Side-chain changes in a nanobody designed against a bacterial acyl carrier protein

The starting design is a 119-residue nanobody that sits against a largely helical face of a bacterial acyl carrier protein, using both its CDR loops and its framework.

Target sequence: MDSKLQKIFAETIGISIDKIADDLKYSSIPEWDSITHMTLIAVIEQEFDIMIDAEDVIDMNSFAKAKEIVAKYMD

Starting design: EVQLVESGGGLVQPGGSLRLSCAASGFTFSSYWMSWVRQAPGKGLEWVSYIQRSGGKANYADSVKGRFTISRDNSKNTLYLQMNSLRAEDTASYYCARINLNLAIVDVWGQGTLVTVSS

Predicted complex (target, then binder):
């Protein structure tokens, strides 16, 4: 789960996978903007076959938070 | 040639409604997730909504949830955005955008249609 999610982040945001760490935050890098955020959610939903609620889409503002949120829908 | 062409924008009063259309051509429309993105004057791009290729599932930005509805007609290669209860802050150019999930990007953009919400 964590490594698959890390790959999705790297591919969607367009940065090196070793930059995808728990402290990576929305708006802390220019590559993670509103459009890549939307794309990231869409990719996650397809790859994990889940539907992420709007509150969680807004709350997914870091890689650490993304792991927590995705785990919630996998249970 | 891959194209997305938006229409339906215009001037509307606060509280009013408007429906945007996006005509798709040059690709297999039903194979792609689609989205609406907007840009208010002098601001950055803000995603509005996206919809799965089948039209069965959609998601919305918090600022439009409950007021806007995305839909698609795969037989007509057309994406729609129904906008209700419009507010001044909805004033923006609205773009139709194709999501390429295999590449994890938005890879095709329309030219945009302007929506102005003003009394």
């Amino acid at each position: 789960m964590d490594s698959k999610l890390q790959k999705i982040f790297a591919e969607t945001i367009g940065i090196s996978i070793d930059k995808i760490a728990d402290d990576l935050k929305y708006s802390s890098i220019p590559e993670w903007d509103s459009i890549t955020h939307m794309t990231l959610i869409a990719v996650i939903e397809q790859e994990f076959d889940i539907m992420i609620d709007a509150e969680d889409v807004i709350d997914m503002n870091s890689f650490a938070k993304a792991k927590e949120i995705v785990a919630k829908y996998m249970d | 040639e891959v194209q997305l062409v938006e229409s339906g924008g215009g001037l509307v009063q606060p509280g009013g409604s408007l429906r945007l259309s996006c005509a798709a051509s040059g690709f297999t429309f039903s194979s792609y997730w689609m989205s609406w993105v907007r840009q208010a004057p002098g601001k950055g791009l803000e995603w509005v909504s996206y919809i799965q290729r089948s039209g069965g599932k959609a998601n919305y930005a918090d600022s439009v949830k409950g007021r806007f509805t995305i839909s698609r007609d795969n037989s007509k290669n057309t994406l729609y955005l129904q906008m209700n209860s419009l507010r001044a802050e909805d004033t923006a150019s609205y773009y139709c955008a194709r999501i390429n999930l295999n590449l994890a990007i938005v890879d095709v953009w329309g030219q945009g249609t302007l929506v102005t919400v003003s009394s």

Residues are numbered sequentially along each chain, not by an antibody scheme. The binder's framework residues V37, L45 and W47 cover target S34, I35, M38 and V57. Its CDR1 and CDR2 lie over the target helix running from M38 to Q46 and the loop at M51 and I52, while CDR3 reaches target E11, T12, A42, V43 and Q46. All structures and binding outcomes described here come from a prediction model rather than from experiment. Each candidate is built on, and compared with, the best design so far.

Candidate 1 makes the change L103F in CDR3, where the leucine has no consistent contact with the target. It is predicted to be damaging. The model cannot place this binder reliably, so the contacts offer no explanation.

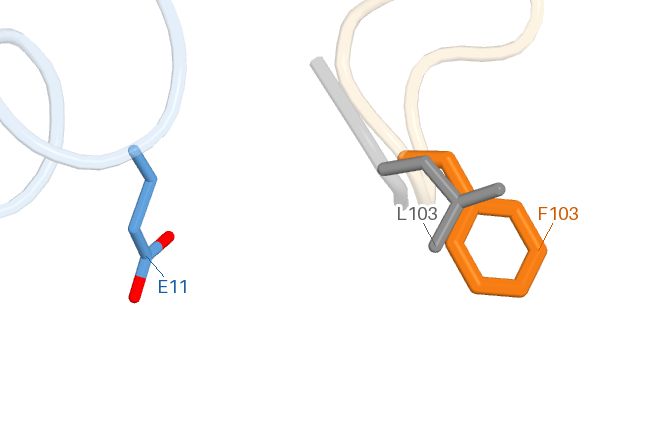
L103F near target E11, with the old side chain in gray, the new one in orange and the target in blue. Here and below, any dashes link polar atoms that lie close in one sampled model; the discussion ignores those that don't recur across predictions.

Candidate 2 combines S35A in CDR1 with L101R, N102W and L103P in CDR3. Binder S35 rests against target M38, L101 lies on target A42, V43 and Q46, N102 grazes target E11, and L103 makes no lasting contact. By the model, this candidate is less likely to bind. Its position on the target is uncertain. A charge on the mostly nonpolar patch under position 101 may be unwelcome, but no single change can be blamed.

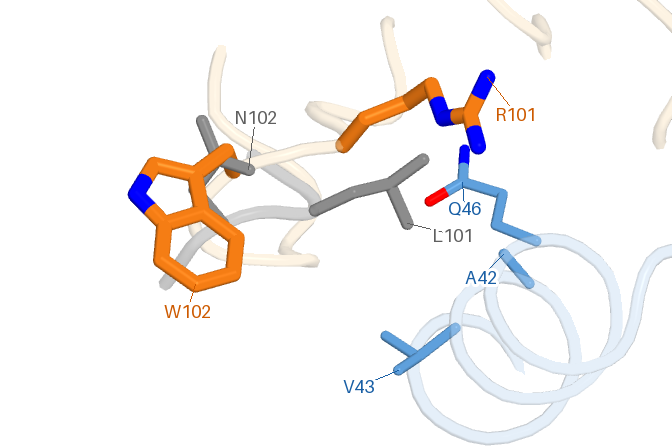
L101R and N102W with target A42, V43 and Q46.

Candidate 3 carries K57G, I99V, L101Y and L103G. Besides the same two leucines, it replaces binder K57, which leans on target M51, and I99, which brushes target A42. A weaker binder is expected. No dependable binding mode emerges, and the extra bulk at 101 cannot be separated from the loss of side-chain atoms elsewhere.

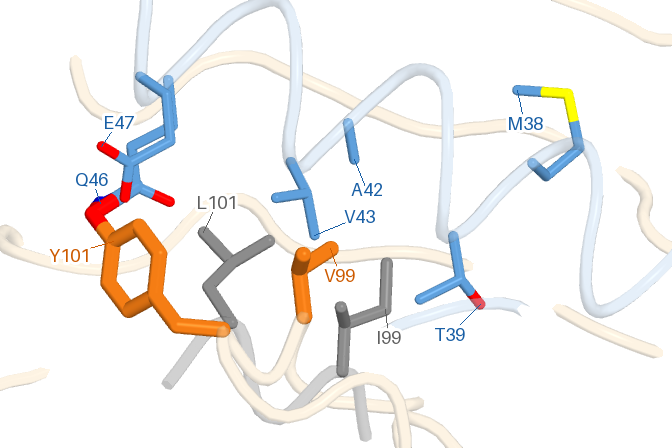
L101Y and I99V with target M38, T39, A42, V43, Q46 and E47.

Candidate 4 changes only the leucine over target A42, V43 and Q46, as L101F. The modelled interface deteriorates, and again the binder has no settled placement. Phenylalanine is also hydrophobic, which suggests that size or shape matters here.

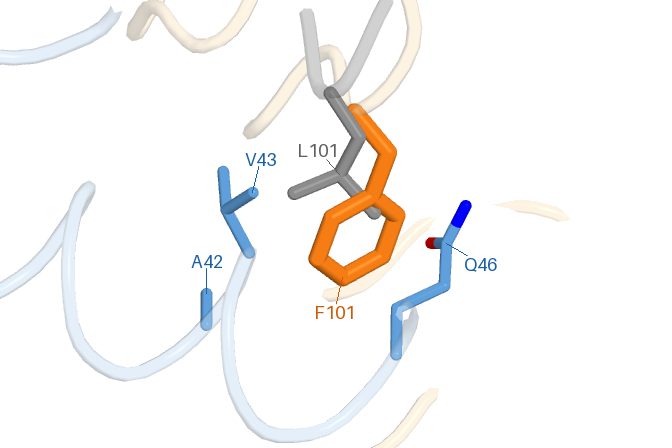
L101F with target A42, V43 and Q46.

Candidate 5 introduces Q52R and G55S in CDR2, and N102T and I105M in CDR3. Binder Q52 and G55 have no regular target partners, while N102 and I105 lightly touch target E11 and T39, respectively. The set is predicted to be advantageous and becomes the best design so far. The new R52 forms a salt bridge with target E45, hydrogen-bonds to the backbone of target I50 and lies against target E45 and M51. Binder S55 and T102 make no steady contact, and M105 only skims target T39. Arginine, long enough to reach both an acid and a loop backbone, is the plausible source of the gain, although it is not tested alone.

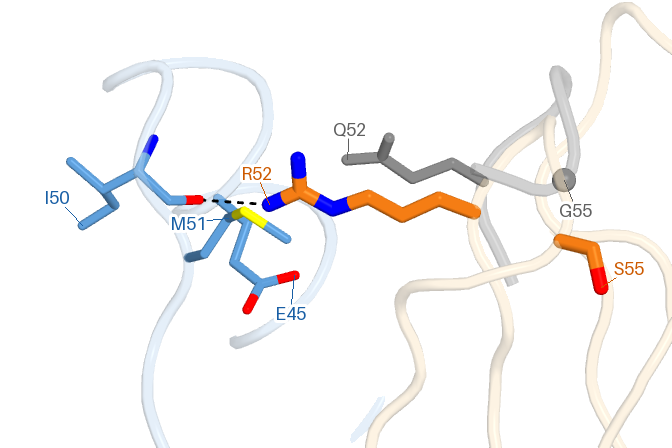
Q52R and G55S with target E45, I50 and M51.

Candidate 6 contains W33L, R52K, L103Y and V106I. Binder W33 covers target A42, E45 and Q46, and R52 makes the contacts just described. L103 remains unengaged, and V106 is at the fringe of target I35 and M38. This candidate is expected to be a much weaker binder. The model finds no convincing arrangement for it. Losing both the broad indole ring and arginine's several hydrogen-bond donors could undermine the region around target E45.

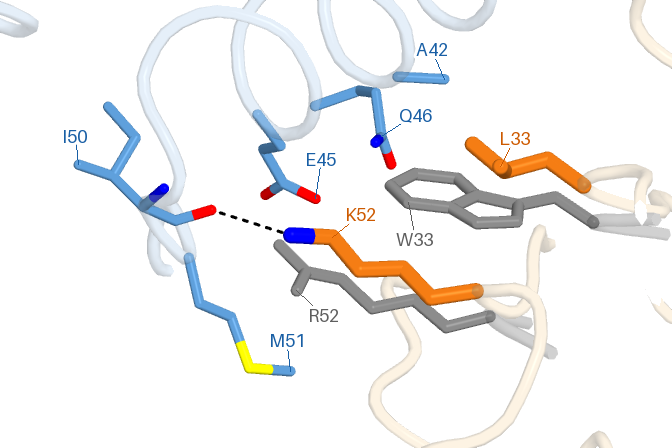
R52K and W33L with target A42, E45, Q46, I50 and M51.

Candidate 7 makes A104H in CDR3, where the alanine now touches target T12. The modelled interface improves, and the change is carried forward. Histidine contacts target E11, T12 and V43 and hydrogen-bonds to T12. Binder I99 also settles against target M38 and binder W109 against target I35, although binder N59 loses a hydrogen bond to target E45. A polar ring probably suits this partly polar site, spanning two helices where alanine is too short.

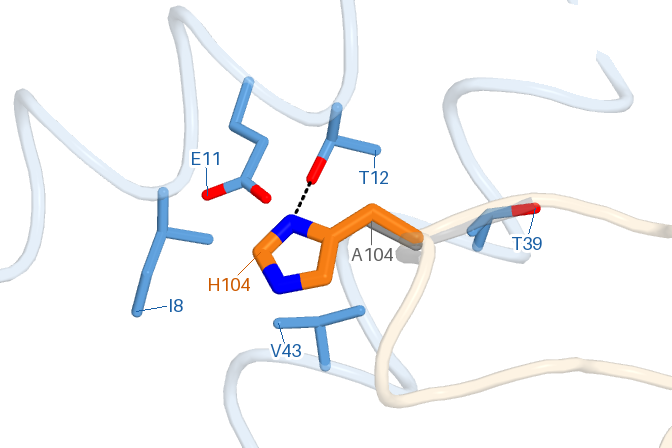
A104H with target I8, E11, T12, T39 and V43.

Candidate 8 makes G56N in CDR2, replacing a glycine with no persistent target contact. By the model it is far more likely to bind, and it becomes the best design so far. The asparagine itself only brushes target M51. However, neighbouring binder K57 gains a salt bridge with target E45 and a hydrogen bond to the backbone of target I52, a bond that binder N59 gives up. Binder Y50 also gains contact with target A42. The benefit is probably indirect, with asparagine favoring a loop shape that positions K57.

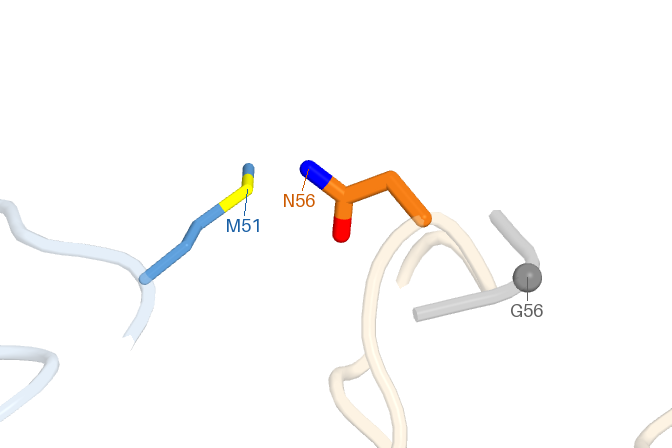
G56N with target M51.

Candidate 9 makes W33Y, altering the CDR1 ring that covers target A42, E45 and Q46. The change is predicted to be damaging. Tyrosine keeps target A42 and hydrogen-bonds to E45 but no longer lies across E45 and Q46. Binder R53 and N59 gain hydrogen bonds, while Y50 loses target A42, and R52 loses its close fit to target E45 and its bond to the target I50 backbone. The new polar contacts apparently do not replace the larger ring's coverage.

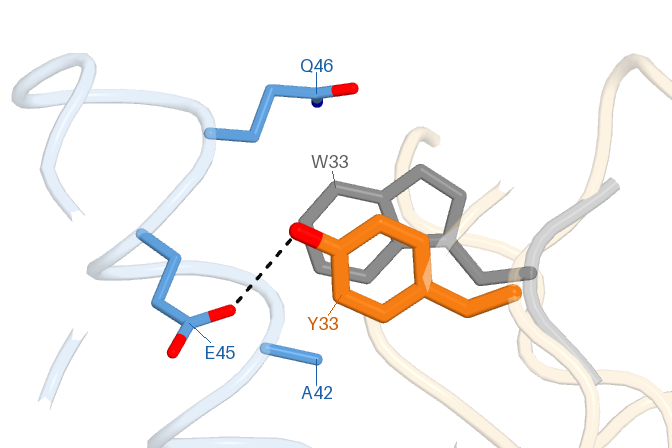
W33Y with target A42, E45 and Q46.

Candidate 10 pairs R52H with the reversions N56G, H104A and M105I. Binder R52 engages target E45 and I50, H104 spans target E11, T12 and V43, and N56 and M105 graze target M51 and T39, respectively. The modelled interface deteriorates sharply. H52 offers only a hydrogen bond to target E45, A104 touches only target T12, G56 loses contact, and I105 still grazes target T39. Binder K57 loses its salt bridge and backbone bond. The result fits the undoing of earlier gains, though each change's share is unknown.

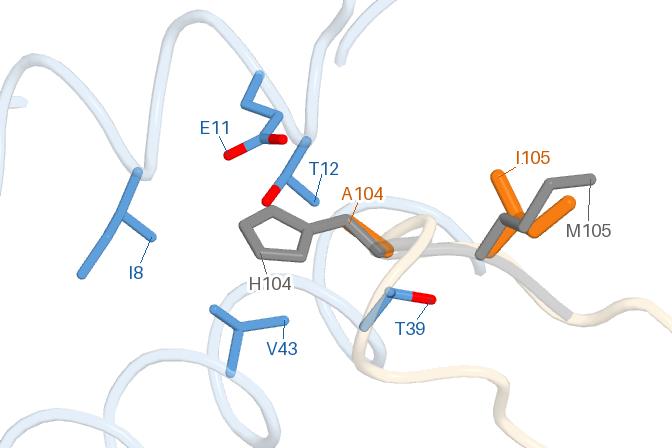
H104A and M105I with target I8, E11, T12, T39 and V43.

Candidate 11 makes Y50L in CDR2. The tyrosine rests on target M38, I41 and A42 and hydrogen-bonds to target E45. A much weaker binder is expected. Leucine retains target M38 and A42 but misses I41 and cannot form the hydrogen bond, and the salt bridge from binder K57 also disappears. The site seems to need a ring for the nonpolar surface and a polar tip for the acid beside it.

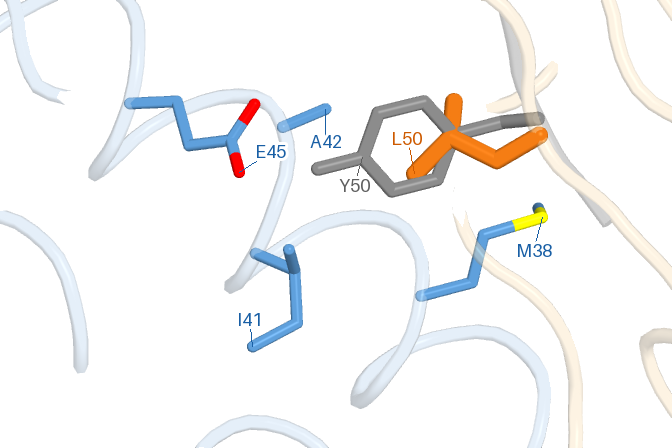
Y50L with target M38, I41, A42 and E45.

Candidate 12 combines W33F, Y50S, K57R and M105N. Binder W33, Y50 and K57 all meet target E45, with K57 also holding target M51 and I52, while M105 is marginal at target T39. The combination is predicted to be severely damaging. The model gives no trustworthy placement. Shrinking both aromatic residues probably removes much of the cover on the target helix, and the effect of K57R alone remains unknown.

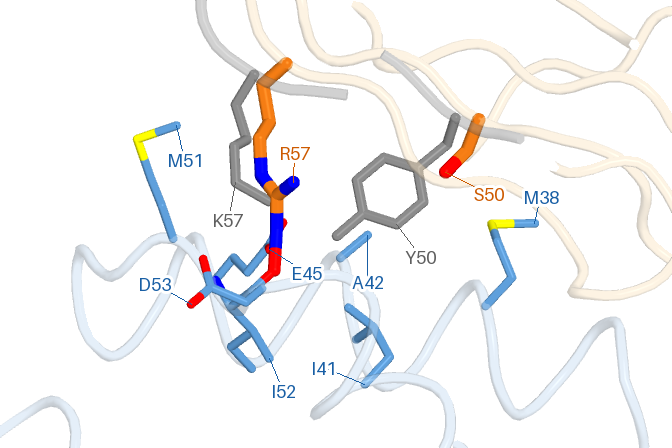
K57R and Y50S with target M38, I41, A42, E45, M51, I52 and D53.

Candidate 13 makes S35G, at the small CDR1 residue that touches target M38. The model rates it far less likely to bind. Glycine loses that contact, and no other contact change is noted. A gap beside the methionine or a looser binder backbone may contribute, but the contacts hardly explain so large an effect.

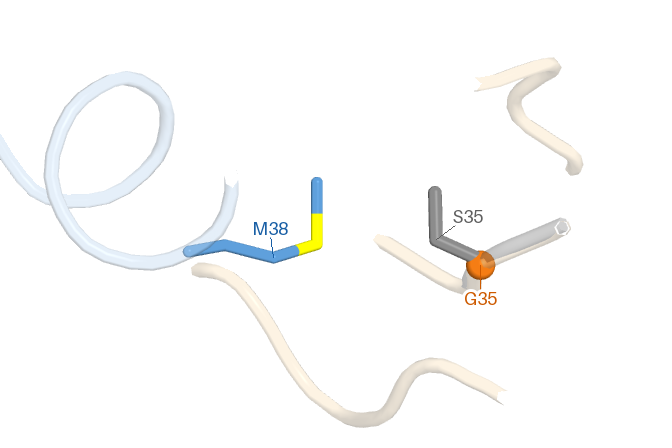
S35G with target M38.

Candidate 14 makes L101I, exchanging the leucine on target A42, V43 and Q46 for its isomer. The modelled interface deteriorates markedly. Isoleucine touches the same residues, and binder H104 gains target I8. However, binder Y50 loses target A42, and K57 loses its salt bridge and its bond to target I52, which returns to binder N59. Branching next to the backbone may shift how the binder sits, with consequences in CDR2.

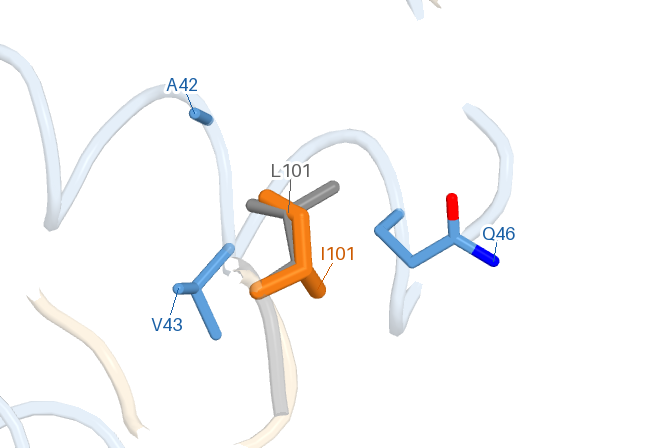
L101I with target A42, V43 and Q46.

Candidate 15 carries Y50T, R52K, N59Q and L101N. Binder Y50, R52 and N59 each make a polar contact with target E45 at this stage, and L101 covers target A42, V43 and Q46. It is expected to be a far weaker binder. Its binding mode is unresolved. Disturbing the partners of target E45 while making position 101 polar could account for this, but the effects cannot be separated.

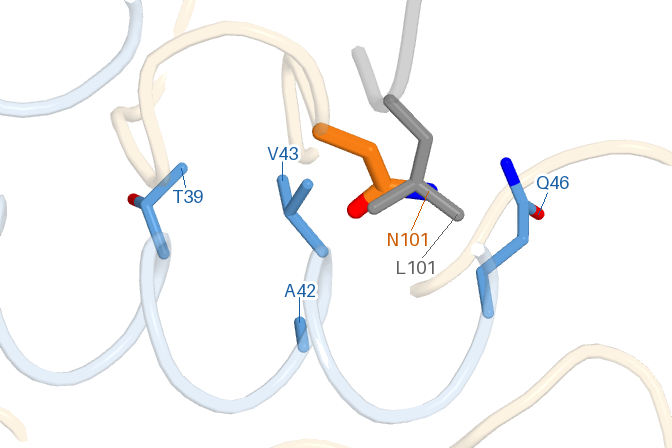
L101N with target T39, A42, V43 and Q46, shown with the variant laid onto the earlier design's pose.

Candidate 16 makes L101T, again at the leucine over target A42, V43 and Q46. The change is predicted to be highly damaging. Threonine keeps those neighbours and adds a hydrogen bond to target Q46, yet binder W33, Y50 and R52 lose their close contacts with target Q46, A42 and E45, respectively. Taken with phenylalanine and isoleucine, this suggests that leucine's particular shape helps seat the rest of the interface.

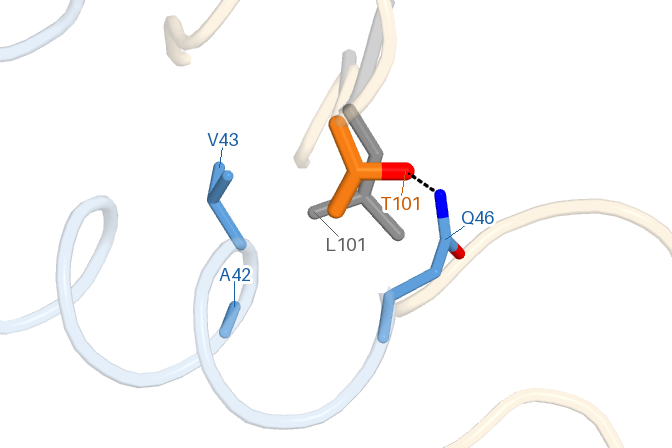
L101T with target A42, V43 and Q46.

Candidate 17 makes Y50F, R53L, N56M and N59L in CDR2. Binder Y50 and N59 hydrogen-bond to target E45, while R53 and N56 lightly touch target Q46 and M51, respectively. By the model, binding is much less likely. F50 keeps the tyrosine's nonpolar contacts and L59 finds target A54 and V57, but neither can bond to target E45, and binder L53 and M56 have no stable partners. Added hydrophobic contact seems a poor exchange for the polar groups around the acid, although no change is isolated.

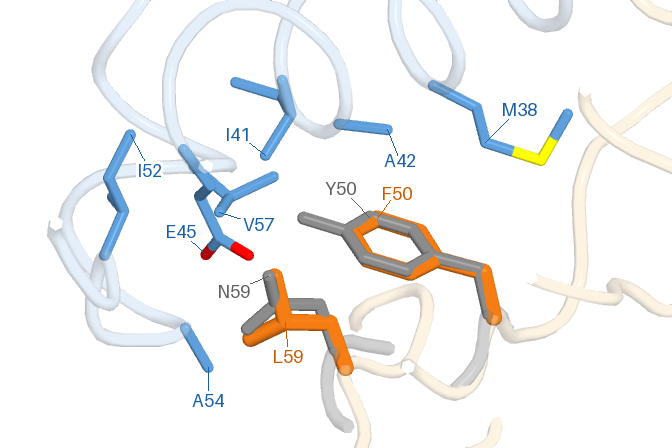
Y50F and N59L with target M38, I41, A42, E45, I52, A54 and V57.

The best design overall is candidate 8, which carries Q52R, G55S, G56N, N102T, A104H and I105M. It is expected to be a much stronger binder than the starting design, and its interface is modelled with confidence.

Final design: EVQLVESGGGLVQPGGSLRLSCAASGFTFSSYWMSWVRQAPGKGLEWVSYIRRSSNKANYADSVKGRFTISRDNSKNTLYLQMNSLRAEDTASYYCARINLTLHMVDVWGQGTLVTVSS

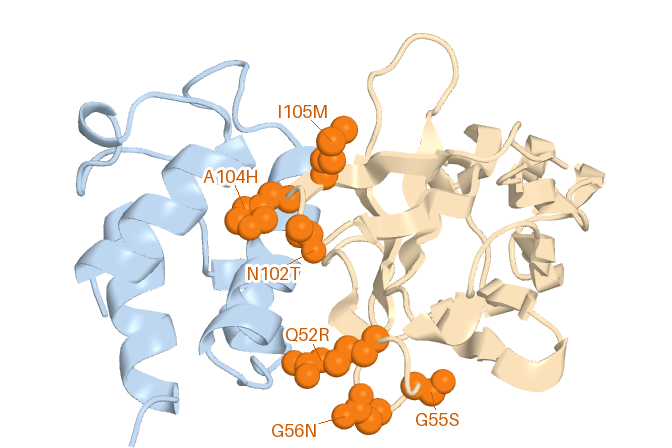
The whole final complex, with the target in pale blue, the binder in pale orange and the side chains that differ from the start as orange spheres.

The predictions favor a binder that covers this target's nonpolar helical surface while surrounding its E45 with polar partners. Binder V37, L45, W47 and W109, none of them varied, cover target I35 and M38, with I99 and the small S35 also against M38. Along target M38 to Q46, the favored residues are a broad tryptophan at 33, a tyrosine with its hydroxyl at 50 and a leucine at 101. Binder R52 and K57 supply positive charge to target E45 and hydrogen bonds to the adjacent loop backbone, apparently helped by asparagine at 56. At 104, a polar ring suits target E11, T12 and V43.

The predictions argue against smaller side chains at binder positions 33, 35 and 50, against phenylalanine, isoleucine or threonine at 101, and against phenylalanine at 103. Less directly, they also disfavor stripping polar groups from around target E45. An added hydrogen bond does not appear worthwhile when it costs the close fit of neighbouring residues.